# Mutating a minibinder against a cyclic diguanosine monophosphate-binding protein

The binder covered a largely helical surface of a cyclic diguanosine monophosphate-binding protein from Ectothiorhodospiraceae, along with adjoining loops and strands. This surface mixed leucines and isoleucines with charged side chains. The 65-residue binder met it with an N-terminal loop and three helices.

Target sequence: MSGSEPDERRHFHRIHFGQPATLHAPGGDVDVTVEDISLHGARLGLAAGTPLRLEVGERAQLTLALTAGETIRMELELRHREGDSLGCACRHIDIDSISRLRRLVELNLGDPALLQRDLAELAG

Starting binder sequence: QSSSEWLSIRELARALRARIKELDSPRELYGYARLFIEAYEESDPEVKREIREVLKEILEVLRSR

Backbone model:
Amino acid sequence: MSGSEPDERRHFHRIHFGQPATLHAPGGDVDVTVEDISLHGARLGLAAGTPLRLEVGERAQLTLALTAGETIRMELELRHREGDSLGCACRHIDIDSISRLRRLVELNLGDPALLQRDLAELAG
Amino acid sequence: QSSSEWLSIRELARALRARIKELDSPRELYGYARLFIEAYEESDPEVKREIREVLKEILEVLRSR
Repeated sequence: MSGSEPDERRHFHRIHFGQPATLHAPGGDVDVTVEDISLHGARLGLAAGTPLRLEVGERAQLTLALTAGETIRMELELRHREGDSLGCACRHIDIDSISRLRRLVELNLGDPALLQRDLAELAG
Repeated sequence: QSSSEWLSIRELARALRARIKELDSPRELYGYARLFIEAYEESDPEVKREIREVLKEILEVLRSR
């Protein structure tokens, strides 16, 4: 249908998420909501009035609790802030967290044919 | 030293390449593929190259079945 760049710019939706997490920033721990998360980064939400001492380019560690006592831990860098919304890049991920993130992604792999096509295009 | 427990995307791609050859599960392989594909477009050129290499390994394993 749309002819403007649908397949030339890989457009994956990050895992849509609404889970509470803790952001360990230089000024102290802050409660956030993980709005989406991927290996590249996360979008985080702050409740109104939440103080946060974190400038663009600074790093903080995210701790996201999953069910069954498991956690995902990421070192994030703040890339963009619009009010209560934080766009963060993942600089490092805890080694135990990668399999947990993979399992979250497995729950919503989407259309297998599209994934196979994208894999073939990038891998070549 | 605890630095080996925290990995960049590039380090993850390199570390995973050897493990991918041992995986039998298409589901796990596609899960890893999805993770790296999602990171690809926003990655620096060096990281993109490493991502392409791990994706190539995944594709090779999937096709060898």

Every structure and outcome here came from computational prediction, not from experiment. All mutations were in the binder, and each mutant was made from and compared with the running best.

## 1. L12A

L12A, in helix 1, was predicted to be beneficial and became the running best. The leucine had lain against target L39 and I98, whereas alanine only grazed I98. Binder A39 gained contact with target L39, and binder S4 formed a hydrogen bond to target R73, so the smaller side chain may have let the binder settle differently.

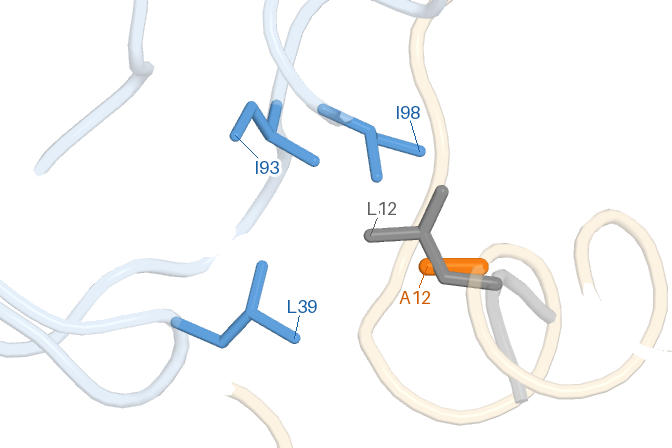
L12A beside target L39, I93 and I98, with the old side chain gray, the new one orange and target residues blue. In every panel, a dashed line is a polar contact in that particular model; the text goes by what most predictions agree on, which may be fewer bonds.

## 2. E41V

The helix 2 mutation E41V was neutral in the prediction. Glutamate had formed a salt bridge with target R10, while valine found no lasting partner. That ion pair apparently contributed little, as is common where water competes for charges.

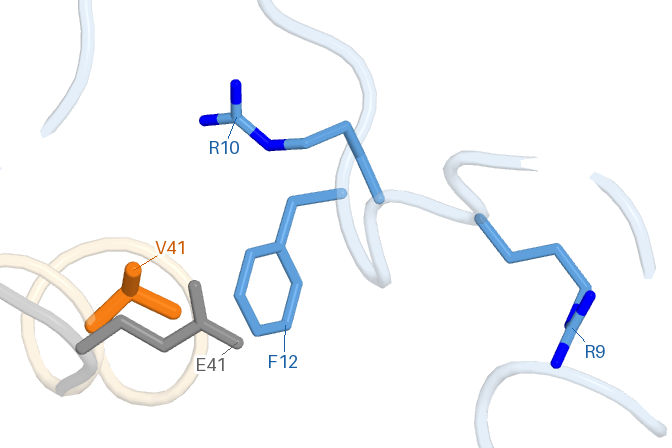
E41V near target R9, R10 and F12.

## 3. E38D

E38D, also in helix 2, ranked about the same. Glutamate had rested against target F12 and S38. Aspartate, with the same charge but a shorter reach, only brushed target S38 and H40, suggesting that the original contacts were dispensable.

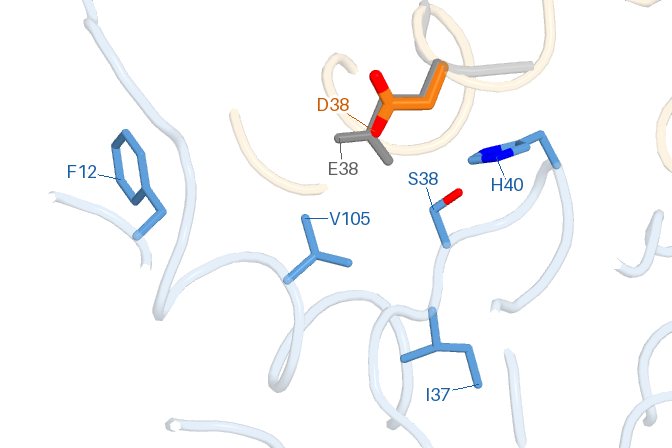
E38D near target F12, S38 and H40.

## 4. Y30L

Y30L left predicted affinity essentially unchanged. In helix 2, tyrosine had touched target L115 and Q116 and hydrogen-bonded to the latter. Leucine retained only the L115 contact, so a nonpolar side chain seemed sufficient here.

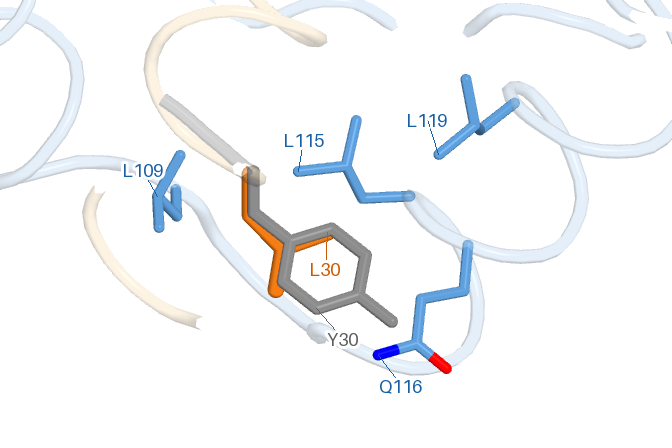
Y30L beside target L115 and Q116.

## 5. R52H

In helix 3, R52H came out level with the running best. Arginine had leaned on target L122. Histidine instead hydrogen-bonded to that residue's backbone and touched target A123, an apparently even exchange.

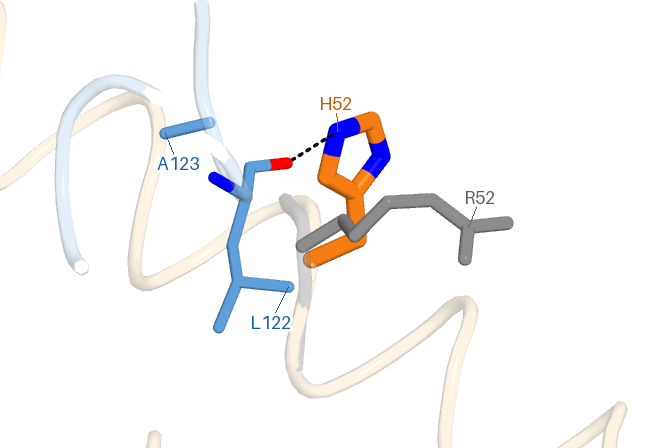
R52H beside target L122 and A123.

## 6. R34E

The charge reversal R34E, in helix 2, was predicted to be neutral. Glutamate kept arginine's contacts with target V105, L109 and L115, although it lost target F12, and binder S4 lost its hydrogen bond. Among these nonpolar neighbours, the side chain's carbon stem probably mattered more than its charge.

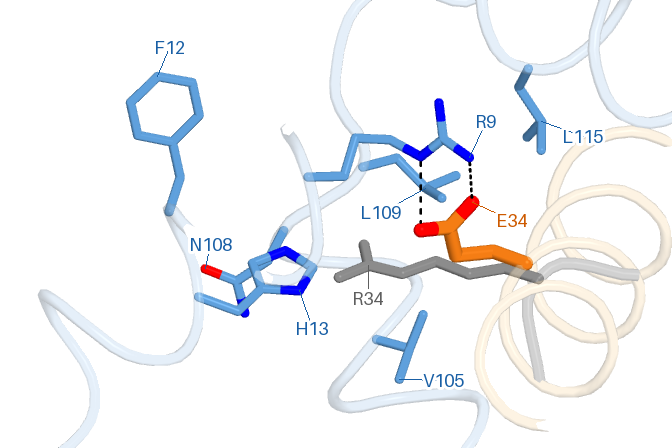
R34E among target F12, V105, L109 and L115.

## 7. W6L

W6L, in the N-terminal loop, came out ahead in the prediction and joined L12A in the running best. Tryptophan had spread across target Q61, R73, M74, E75, H92, I93 and D94, of which leucine kept H92, I93 and D94. Binder S4 and E5 lost hydrogen bonds, but binder L16 now reached target I95 and I98. Removing the bulky ring may have allowed helix 1 to meet these isoleucines.

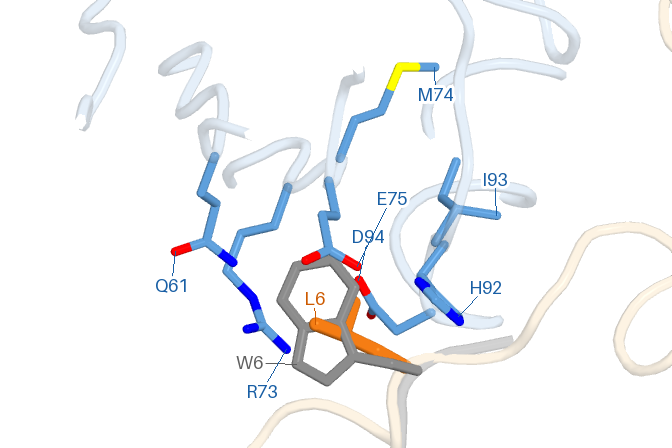
W6L near target R73, H92, I93 and D94.

## 8. S3N/L6F/L35E

Predicted affinity was far lower for S3N/L6F/L35E. In the loop, asparagine remained peripheral and phenylalanine recovered much of the former tryptophan's footprint, while binder L16 lost both isoleucines. In helix 2, glutamate gained a hydrogen bond to the backbone of target R102 but gave up leucine's contact with target V105. Placing a charge beside target L101 was plausibly costly, though no mutation was isolated.

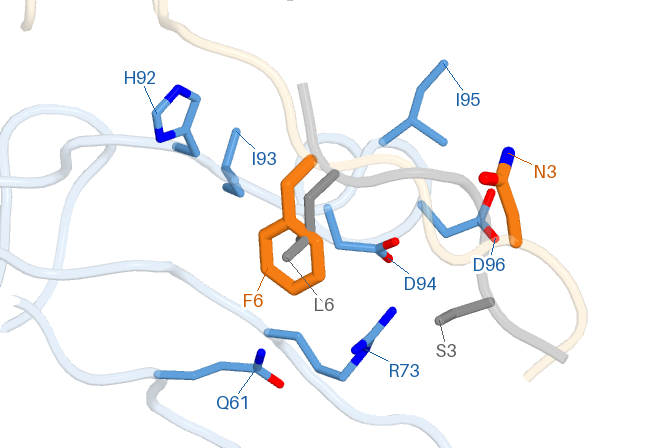
L6F and S3N near target R73, H92, I93, D94 and D96.

## 9. S4G

The loop mutation S4G made no appreciable difference to the ranking. Serine had only skimmed target R73 and D94 through D96, while glycine hydrogen-bonded to R73 through its backbone. The side chain therefore appeared unnecessary.

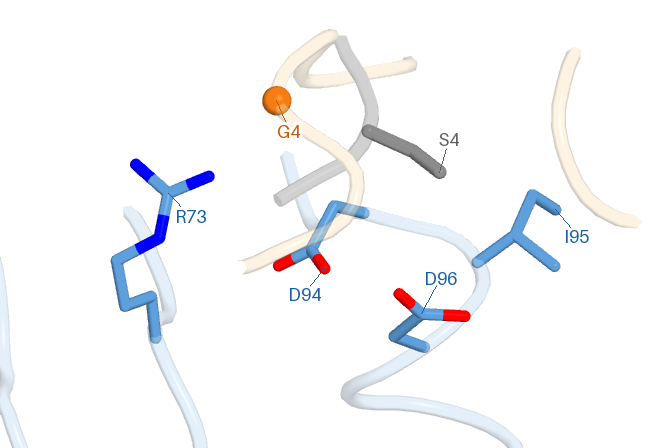
S4G near target R73, D94, I95 and D96.

## 10. S4E/A12W/K56W

S4E/A12W/K56W ranked far worse. Glutamate made only glancing contacts, and tryptophan at position 56 in helix 3 touched target A123, as lysine had. Binder W12 pressed against target I93, D94, I95 and I98 and hydrogen-bonded to the I93 backbone, but binder L7 lost target I95, and binder L16 lost both I95 and I98. Crowding at position 12 would fit the earlier benefit of alanine, although the other mutations could have contributed.

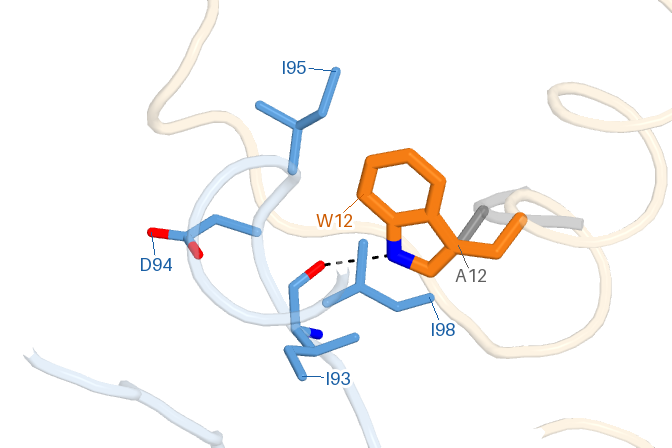
A12W beside target I93, D94, I95 and I98.

## 11. L35M

L35M, in helix 2, was predicted to be deleterious. Methionine preserved leucine's contacts with target L101, R102 and V105 and added target L39. However, binder L6 lost target I93, and binder L16 lost target I95 and I98. Leucine's compact, branched shape may have seated the binder better.

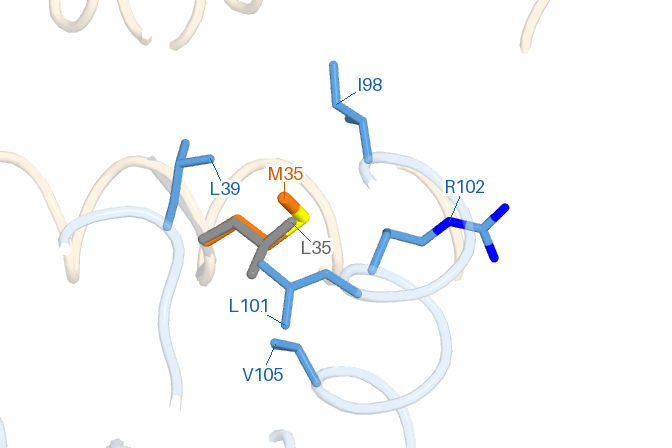
L35M among target L39, L101, R102 and V105.

## 12. Q1L/I37T/L55N

Q1L/I37T/L55N fell far behind in the prediction. Position 1 had no stable contact before or after. In helix 2, threonine kept target L122 and gained F12, but lost D118 and L119. In helix 3, asparagine kept target L119 but lost L122. Binder L16 also lost its isoleucine contacts. Making the cover over two target leucines more polar was a likely cause, though the mutations' separate effects were unresolved.

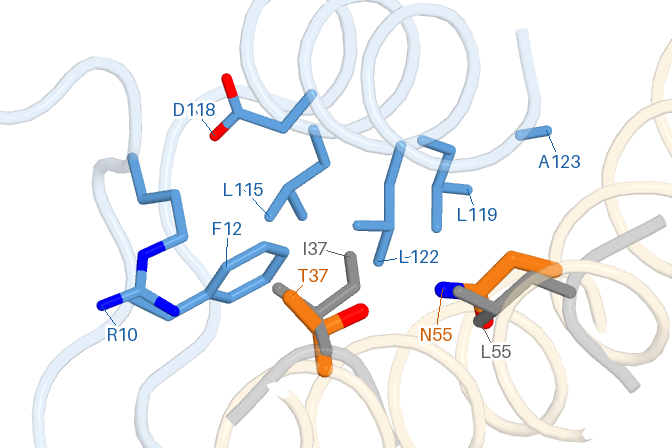
I37T and L55N near target F12, D118, L119 and L122.

## 13. Y32F

Y32F, in helix 2, ranked worse. Tyrosine had contacted target I98 and R102 and hydrogen-bonded to target S99, whereas phenylalanine retained only R102. Since these side chains differ by just a hydroxyl, that group probably helped anchor the ring.

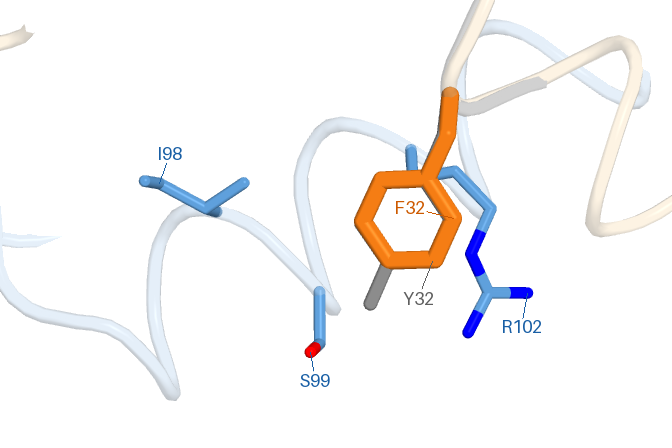
Y32F beside target I98, S99 and R102.

## 14. I9Y/E28Y/L55A

I9Y/E28Y/L55A came out far behind, and the prediction could not place the binder reliably. Previously, binder I9 in helix 1 had touched target L39, binder E28 had formed a salt bridge with target R102, and binder L55 had covered target L119 and L122. The mutations altered all these sites, but without a trustworthy structure the decline could not be traced to any one.

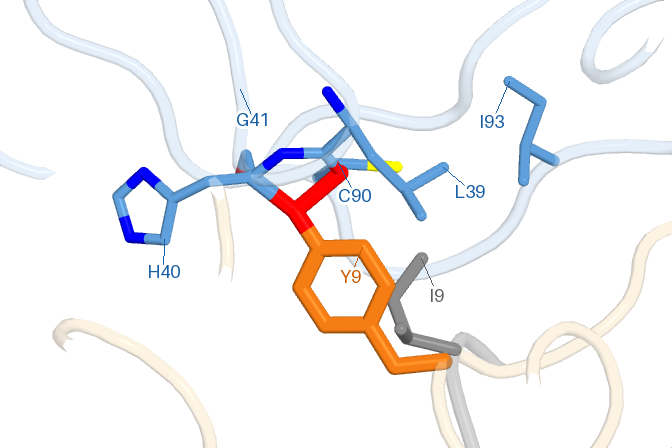
I9Y near target L39, H40 and I93.

## 15. S2W/L7Y/R27H

Predicted affinity was lower for S2W/L7Y/R27H. Tryptophan, like serine, hardly met the target. Tyrosine preserved leucine's contact with target I95 and its backbone hydrogen bond to target I93. In helix 2, histidine touched target E106 but lacked arginine's hydrogen bond to its backbone. These modest differences did not clearly explain the result.

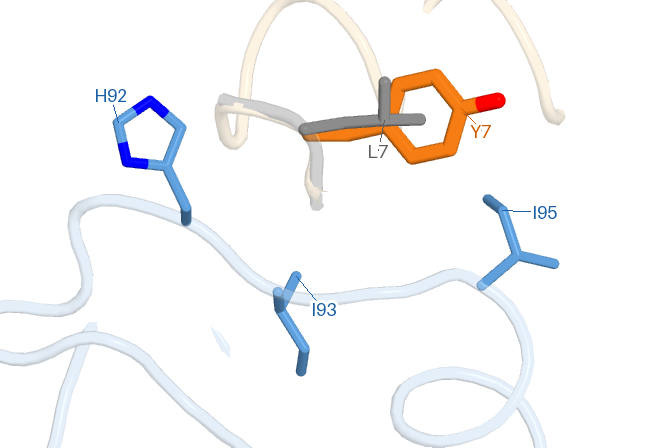
L7Y beside target H92, I93 and I95.

## 16. L16M/Y30L/G31A

L16M/Y30L/G31A ranked better and became the running best. Methionine kept leucine's contacts with target I95 and I98, while binder A15 and R19 newly reached I95. Binder L30 touched target L115 and Q116 without tyrosine's hydrogen bond. Alanine rested against target R102 and E106, which glycine had only grazed, and may also have stabilized helix 2. Y30L alone had been neutral in an earlier background, pointing toward the other two mutations without separating them.

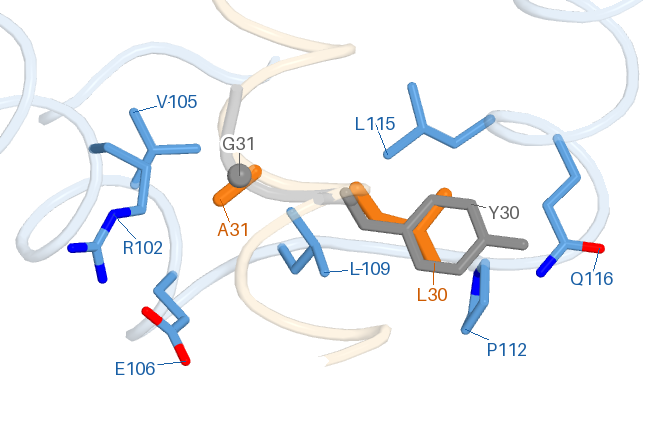
Y30L and G31A near target R102, E106, L115 and Q116.

## 17. S4G

In this background, S4G was again predicted to be neutral, so serine stayed. Serine had hydrogen-bonded to target R73 through both backbone and side chain. Glycine preserved the backbone bond, which apparently sufficed.

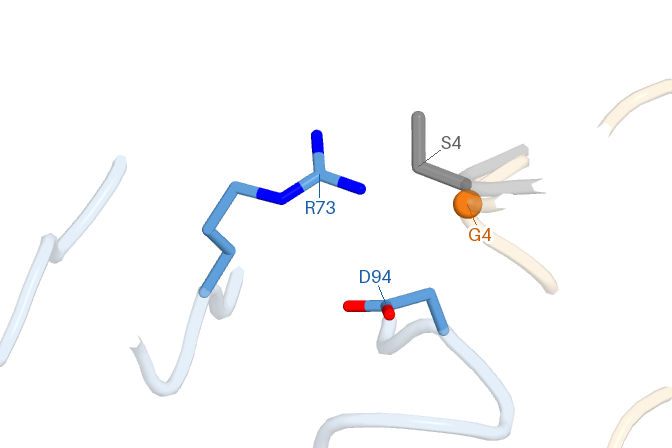
S4G near target R73 and D94.

## The resulting design

The best design carried W6L/L12A/L16M/Y30L/G31A. It ranked far better than the starting binder, and its interface was predicted with confidence.

Final binder sequence: QSSSELLSIREAARAMRARIKELDSPRELLAYARLFIEAYEESDPEVKREIREVLKEILEVLRSR

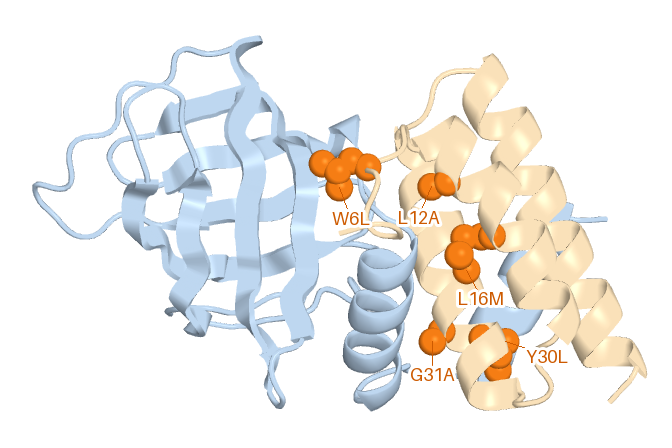
The final complex, with the target pale blue, the binder pale orange and side chains that differ from the start as orange spheres.

## What the predictions favored for this target

The predictions favored nonpolar cover for the target's hydrophobic patches. Around target I93, I95 and I98, this meant leucine at binder positions 6 and 7, a small alanine at 12, and methionine or leucine at 16. Target L101 and V105 suited binder L35, while target L119 and L122 were covered by binder I37 and L55, whose replacements were tested only in combinations.

Along the target helix bearing S99 and R102, the clearest polar preference was for binder Y32 with its hydroxyl. The best design also kept the salt bridge from binder E28 to target R102 and placed binder A31 alongside, though neither was tested alone. Binder positions 4, 30, 34, 38, 41 and 52 tolerated the single mutations tried.

The predictions argued against bulky side chains at 6 and 12, methionine at 35, phenylalanine at 32 and, less directly, polar residues at 35, 37 and 55. Extra contacts at one position were a poor guide when neighbouring positions lost theirs.